# Fitting a minibinder to the loops of mouse lactadherin

Exposed aromatic and aliphatic side chains offer a binder plenty to bury, but when they sit among charged groups, covering them risks cutting those charges off from water. This site on the F5/8 type C domain of mouse lactadherin, built mostly from loops, posed that problem.

Target sequence: CSEPLGLKNNTIPDSQMSASSSYKTWNLRAFGWYPHLGRLDNQGKINAWTAQSNSAKEWLQVDLGTQRQVTGIITQGARDFGHIQYVASYKVAHSDDGVQWTVYEEQGSSKVFQGNLDNNSHKKNIFEKPFMARYVRVLPVSWHNRITLRLELLGC

Starting minibinder: SLEENTELFREAIRRIDADELSNEETLRTLKAFLRKGITFDILLRVAKDERGYGNPEEVRQLLKFLEKQ

Computed backbone of the complex, before any changes:
């Protein structure tokens, strides 16, 4: 199965999206790139999550509400008033309790997925080994300009 | 003078970028510099200098937002 799990259509509420940090353009709340904005195809001037720093320690988290089978992920970048920014590669981690995390592996090692190459195209990645989890984190590995994401999770 | 206010504004932008000001302090500071003659062209130039990029539409939207505050 590969049905959208509810980010784009707002079935997953804003309160179930969180992040390590959020960037605010001009350090103003009204220009904040909060995690709940990181929904696939979100539109607007500030329409994505952007991390405060360019560091591999940053993450975006989705709480699915219950344990779900997760089979894939679609990512997008964005533009900060024309400044193109996106995550170029990333790892995925998942958890049942939000405390203990398993980094997704293929062939015995952590999988680094190819991410986006521009600010707006969808990039779909399928998990060769679907997993059951309540919490999913995207862990940026490389990026262009800033760590910025819009995403949808796929599953059942 | 305008030159002096521009240099004070540049320092203020550095502090904003370093997350040293609250949201309210940032608003107050930016509005105060607008009253001292910091205009679109100066704001765009300072933003390019301090951030490595500047976008006219970003600056227009910031100015429009500040007018509402």
């Amino acid at each position: 199965c590969s049905e959208p799990l509810g980010l784009k259509n707002n079935t997953i509420p804003d309160s179930q999206m969180s992040a390590s940090s959020s960037y605010k353009t001009w350090n103003l709340r009204a220009f904040g790139w909060y995690p709940h904005l990181g929904r696939l195809d979100n539109q607007g001037k500030i329409n994505a999550w952007t991390a405060q720093s360019n560091s591999a320690k940053e993450w975006l988290q989705v709480d699915l509400g219950t344990q779900r089978q997760v089979t894939g992920i679609i990512t997008q970048g964005a533009r900060d008033f024309g400044h193109i920014q996106y995550v170029a590669s990333y790892k995925v981690a998942h958890s049942d309790d939000g405390v203990q995390w398993t980094v997704y592996e293929e062939q015995g090692s952590s999988k680094v997925f190819q991410g986006n190459l521009d600010n707006n195209s969808h990039k779909k990645n399928i998990f060769e080994k679907p997993f059951m989890a309540r919490y999913v984190r995207v862990l940026p590995v490389s990026w262009h300009n800033r760590i910025t994401l819009r995403l949808e999770l796929l599953g059942c | 003078s305008l030159e002096e206010n521009t240099e004070l504004f540049r320092e203020a932008i550095r502090r904003i970028d370093a997350d040293e000001l609250s949201n309210e302090e940032t608003l107050r500071t930016l509005k105060a510099f607008l009253r001292k003659g910091i205009t679109f062209d100066i704001l765009l130039r300072v933003a390019k200098d301090e951030r490595g990029y500047g976008n006219p539409e970003e600056v227009r939207q910031l100015l429009k937002f500040l007018e509402k505050q």

The target presented W26, L28, F31 and F81 alongside the charged R29, K45, D80 and R146. The 69-residue binder met them with four helices and their connecting loops. Each mutant was made from the best design so far, the incumbent, and compared with it. Nothing was measured in a lab: structures and outcomes alike were computed.

1. For D19H/T26L/N55R, the verdict was a severe loss of predicted binding. In the starting binder, loop residues D19 and N55 hydrogen bonded to the target's N27 and F81 backbone, respectively, while T26 in helix 2 lay against target L28. Disrupting those bonds may have been costly, but the mutant could not be placed reliably on the target, and no single edit could be blamed. The start remained the incumbent.

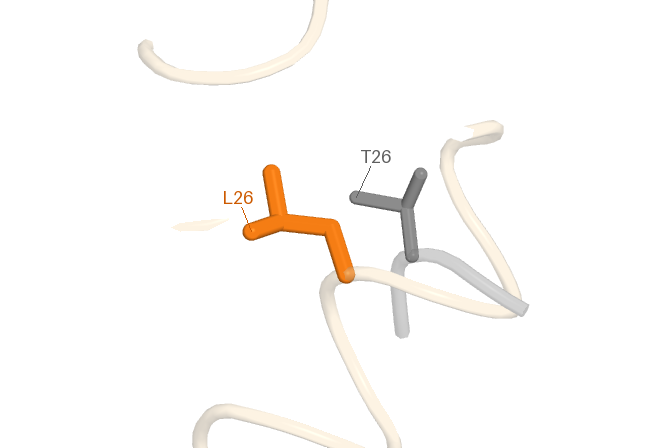
T26L, with the old binder laid onto the new pose, the old side chain gray and the new one orange; target residues, blue in close-ups, are too distant to appear. The close-ups each come from a single predicted structure, whose polar contacts are dashed; only those that persist from model to model count as bonds in the text.

2. Next came N55S/Q61M/F65Y, predicted to stabilize binding. In helix 4, M61 gave up glutamine's hydrogen bond to target K45, kept touching K45 and F81, and reached F31 as well. S55 stayed against F81 without the backbone hydrogen bond, Y65 covered target L28, A30 and F31 as phenylalanine had, and binder E57 gained contact with F81. A flexible, nonpolar methionine plausibly suited the two aromatic rings, though the edits shared the credit. All three were carried forward.

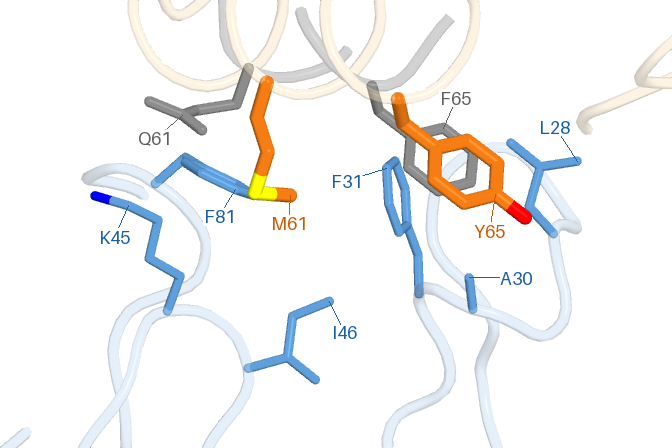
Q61M/F65Y with target L28, A30, F31, K45, I46 and F81.

3. Put simply, I13V/D19G made the binder stick more tightly in the prediction. The smaller V13 in helix 1 still rested on target W26, while G19 lost the hydrogen bond to target N27 and only grazed it. Elsewhere, binder Y53 met target D80, and binder E58 stopped packing against W26. These contacts did not readily explain the gain, although glycine may have let the loop relax. Both edits joined the incumbent.

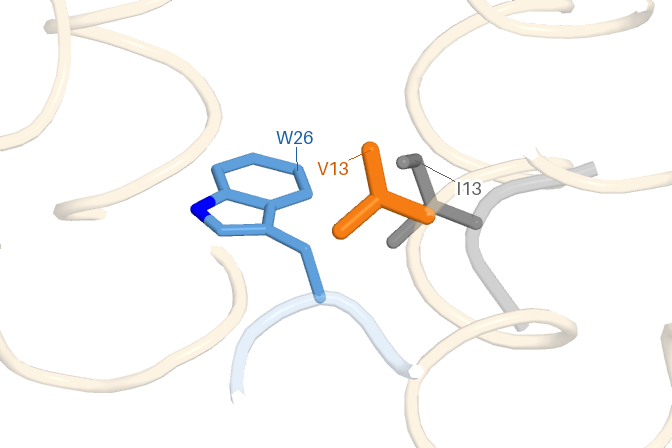
I13V beside target W26.

4. The model suggested that M61I left recognition of the target about the same. Methionine had spanned target F31, K45 and F81, whereas the shorter, branched isoleucine reached only F81. The salt bridge from binder E24 to target R29 also disappeared, but binder Y53 gained a hydrogen bond to target R146, perhaps offsetting the losses. The incumbent kept M61.

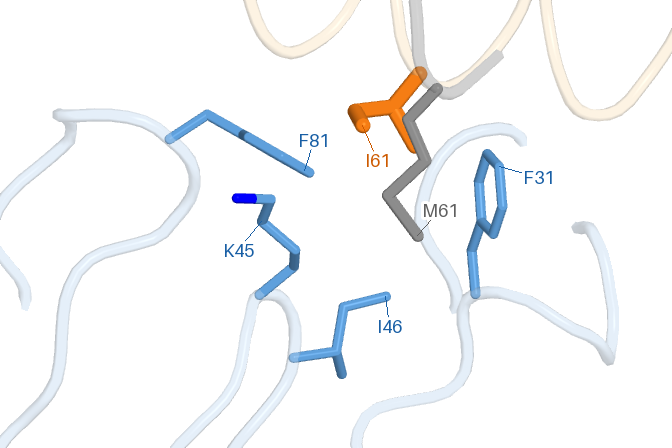
M61I with target F31, K45, I46 and F81.

5. If tested, L43I was expected to come out ahead of the incumbent. By this stage, L43 in helix 3 had no consistent contact with the target. Isoleucine settled against target W26, as did binder L30. Moving the side chain's branch nearer the backbone apparently improved the fit around the tryptophan without adding bulk. The edit was kept.

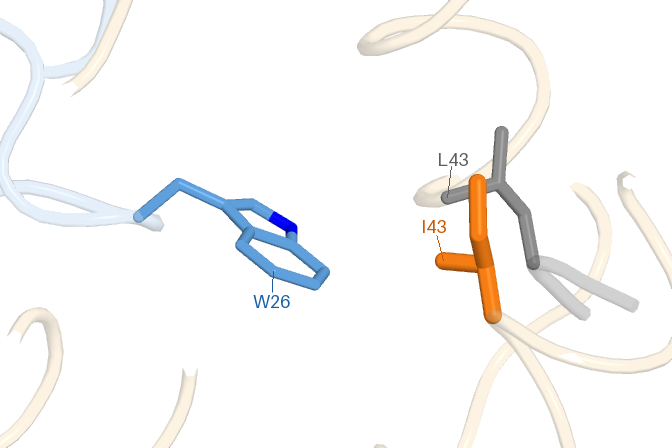
L43I beside target W26.

6. The R51L/L62Y/Y65F mutant was judged a greatly impaired binder in the prediction. Binder R51 in helix 3 and L62 in helix 4 had both leaned on target W26, while Y65 covered target L28, A30 and F31. A bulky tyrosine at 62 might have crowded W26, but with three edits and no trustworthy complex, that remained a guess. None was retained.

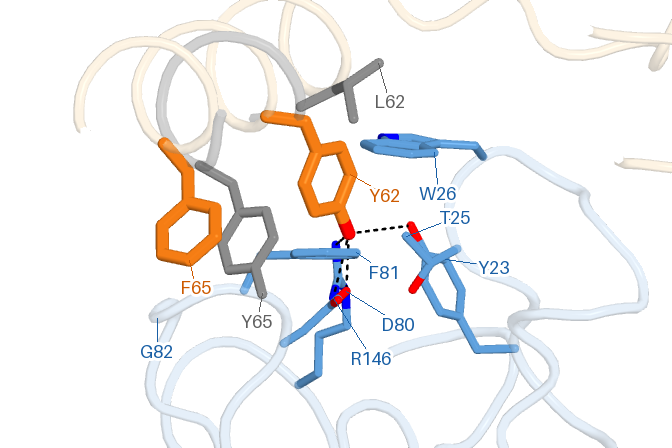
L62Y/Y65F, with the old binder laid onto the new pose, near target residues including T25, W26, D80 and F81.

7. The edit L27I was computed to be slightly stabilizing for binding. Both side chains lay against target L28 from helix 2, so the contacts offered no clear explanation beyond a possible small difference in fit. This mutant became the incumbent.

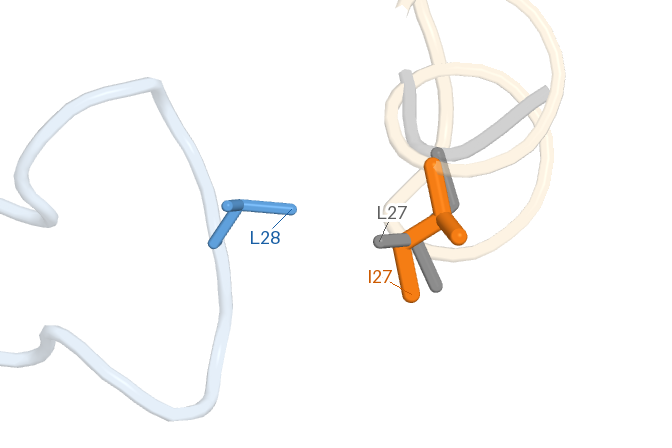
L27I beside target L28.

8. In short, E58L was predicted to make the binder stick far less tightly. E58 in helix 4 had touched target T25, W26 and F81 and hydrogen bonded to W26, despite lying near the negative charge of target D80. Leucine removed that potential repulsion, yet no dependable binding arrangement emerged. The hydrogen bond, which leucine's side chain cannot make, probably mattered more. E58 stayed.

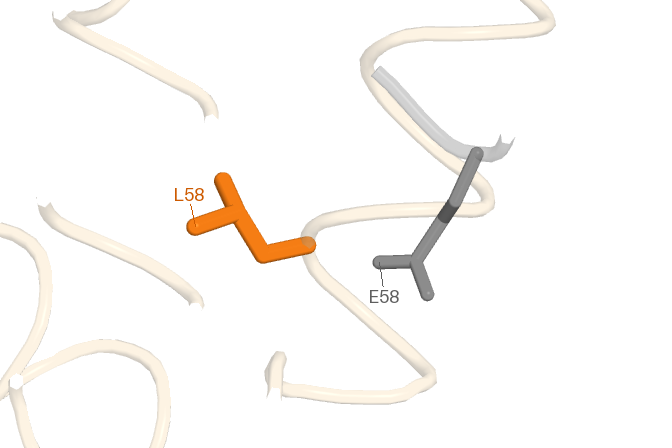
E58L, with the old binder laid onto the new pose and no target residue near enough to draw.

9. Modelling suggested that N23Y/E58N greatly hindered recognition. N23 in helix 2 had hydrogen bonded to the backbone of target R29, a role for which tyrosine may have been too large. At 58, asparagine was polar but perhaps too short to reach target W26. The mutant's placement was too uncertain to check either idea, and the incumbent stood.

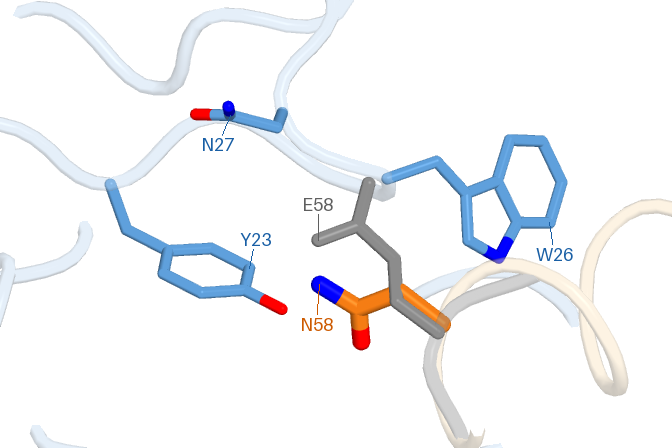
E58N, with the old binder laid onto the new pose, near target Y23, W26 and N27.

10. On its own, Y65F was expected to finish level with the incumbent. Either ring covered target L28, A30 and F31, so the hydroxyl seemed dispensable. That hinted that the second mutant had owed more to its other edits. Y65 was retained.

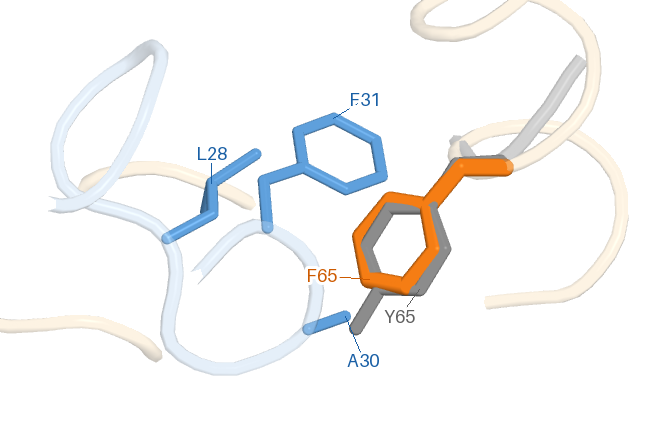
Y65F with target L28, A30 and F31.

11. For N23E, the computed verdict was an impaired binder. Glutamate preserved the hydrogen bond to the backbone of target R29 and added a salt bridge to its side chain. However, binder E24 lost its own bridge to R29, and binder E58 lost contact with target T25. The adjacent glutamates may have competed for one arginine. The edit was dropped.

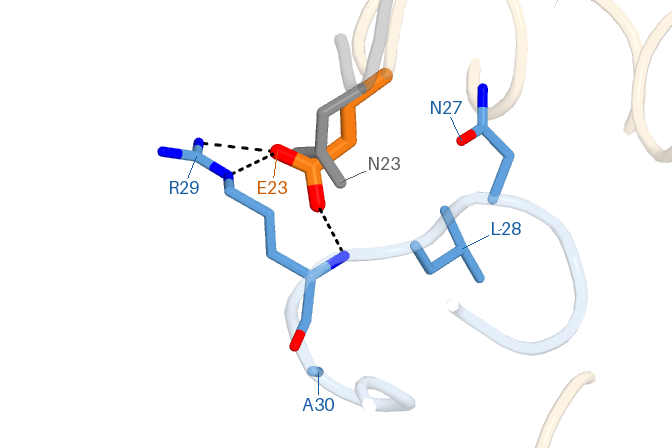
N23E with target N27, L28, R29 and A30.

12. The next edit, M61A, slightly destabilized predicted binding. Alanine still touched target F31 and F81 but no longer reached K45. New hydrogen bonds from binder S55 and E57 to the target backbone at F81 and G82 may have cushioned the loss of nonpolar bulk. M61 stayed.

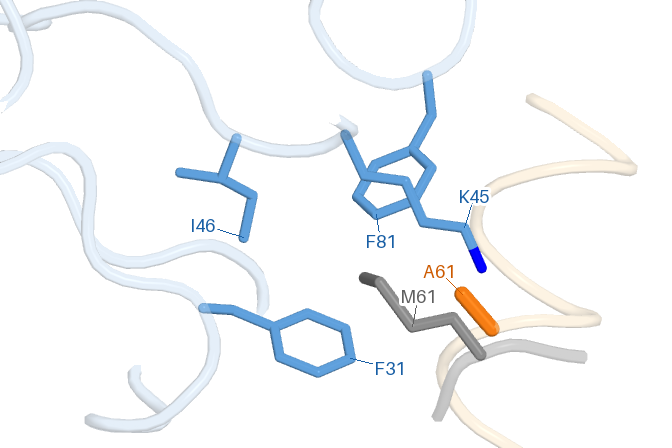
M61A with target F31, K45, I46 and F81.

13. With R28K/G54A, the binder was predicted to stick much as before. Neither position, 28 in helix 2 or 54 in a loop, engaged the target consistently before or after, which probably explained the indifference. Binder A47 gained contact with target W26, while binder I27 lost target L28. Neither edit was adopted.

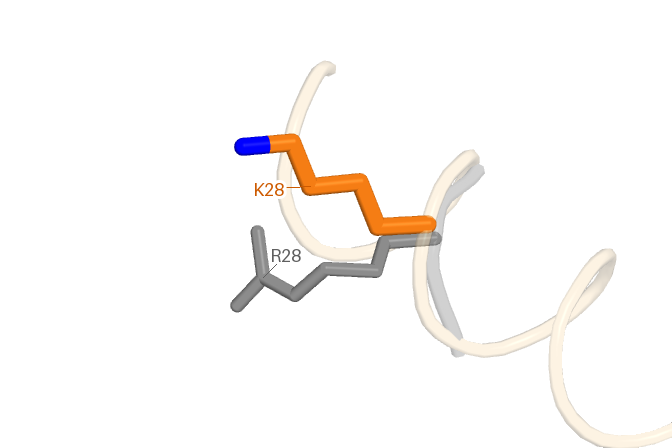
R28K, with no target residue close enough to show.

14. The model suggested that T26L/I43V/Y53D had little net effect on recognition. Binder L26 touched target N27 as well as L28, V43 stayed on target W26, and D53 hydrogen bonded to target H83, replacing tyrosine's contacts with H83 and R146. Meanwhile, binder I16 and L30 lost touch with W26. Gains and losses may have cancelled, and the incumbent was unchanged.

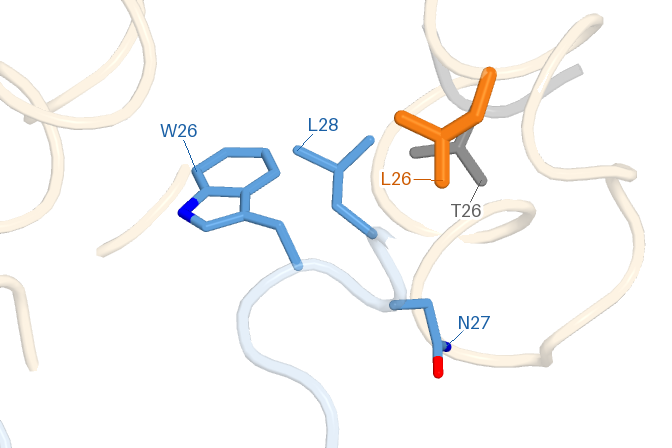
T26L with target W26, N27 and L28.

15. In a test, R51H/E57D/Y65F would be expected to fall behind the incumbent. All three positions kept their target partners: W26 for H51, F81 for D57, and L28, A30 and F31 for F65. Binder I27 and L30, however, slipped off target L28 and W26. Since Y65F alone had been neutral, suspicion fell on the shorter side chains at 51 and 57, singly or together. The mutant was set aside.

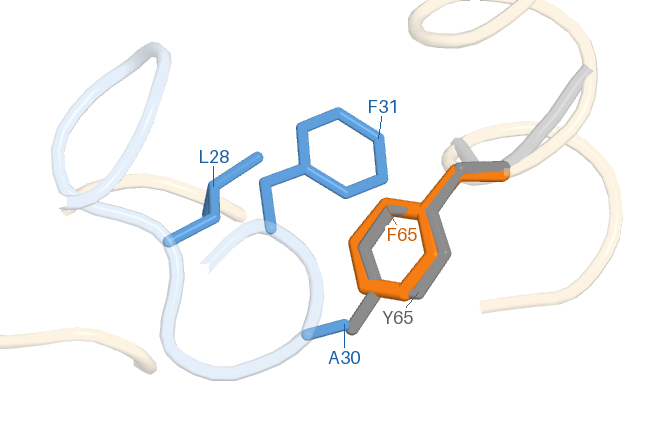
Y65F beside target L28, A30 and F31.

The best design overall was the seventh mutant, carrying I13V/D19G/L27I/L43I/N55S/Q61M/F65Y. Its interface was modelled with confidence, and its predicted binding ranked far above that of the start.

Final sequence: SLEENTELFREAVRRIDAGELSNEETIRTLKAFLRKGITFDIILRVAKDERGYGSPEEVRMLLKYLEKQ

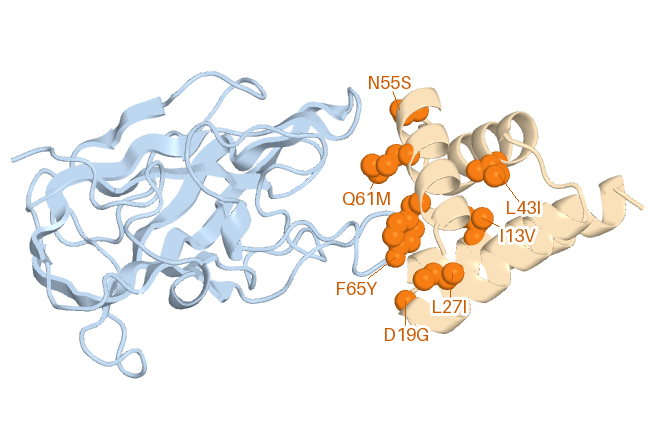
The final complex, with the target pale blue, the binder pale orange and side chains that differ from the start as orange spheres.

The predictions favored a binder that surrounded target W26 with aliphatic side chains at 13, 16, 30, 43 and 62, with R51 alongside and a glutamate at 58 to supply a hydrogen bond. Isoleucine was preferred over leucine at 43 and, slightly, at 27 against target L28. A sizeable nonpolar residue at 61, methionine or isoleucine, suited the patch around target F81, while either tyrosine or phenylalanine at 65 covered target L28, A30 and F31. At target R29, the favored pairing was binder N23 for the backbone and E24 for the charge.

The clearest things to avoid, by the same predictions, were trading E58 for leucine and placing a second acid at 23. Both mutants that replaced R51 also fared poorly, though each carried other edits that could have been responsible.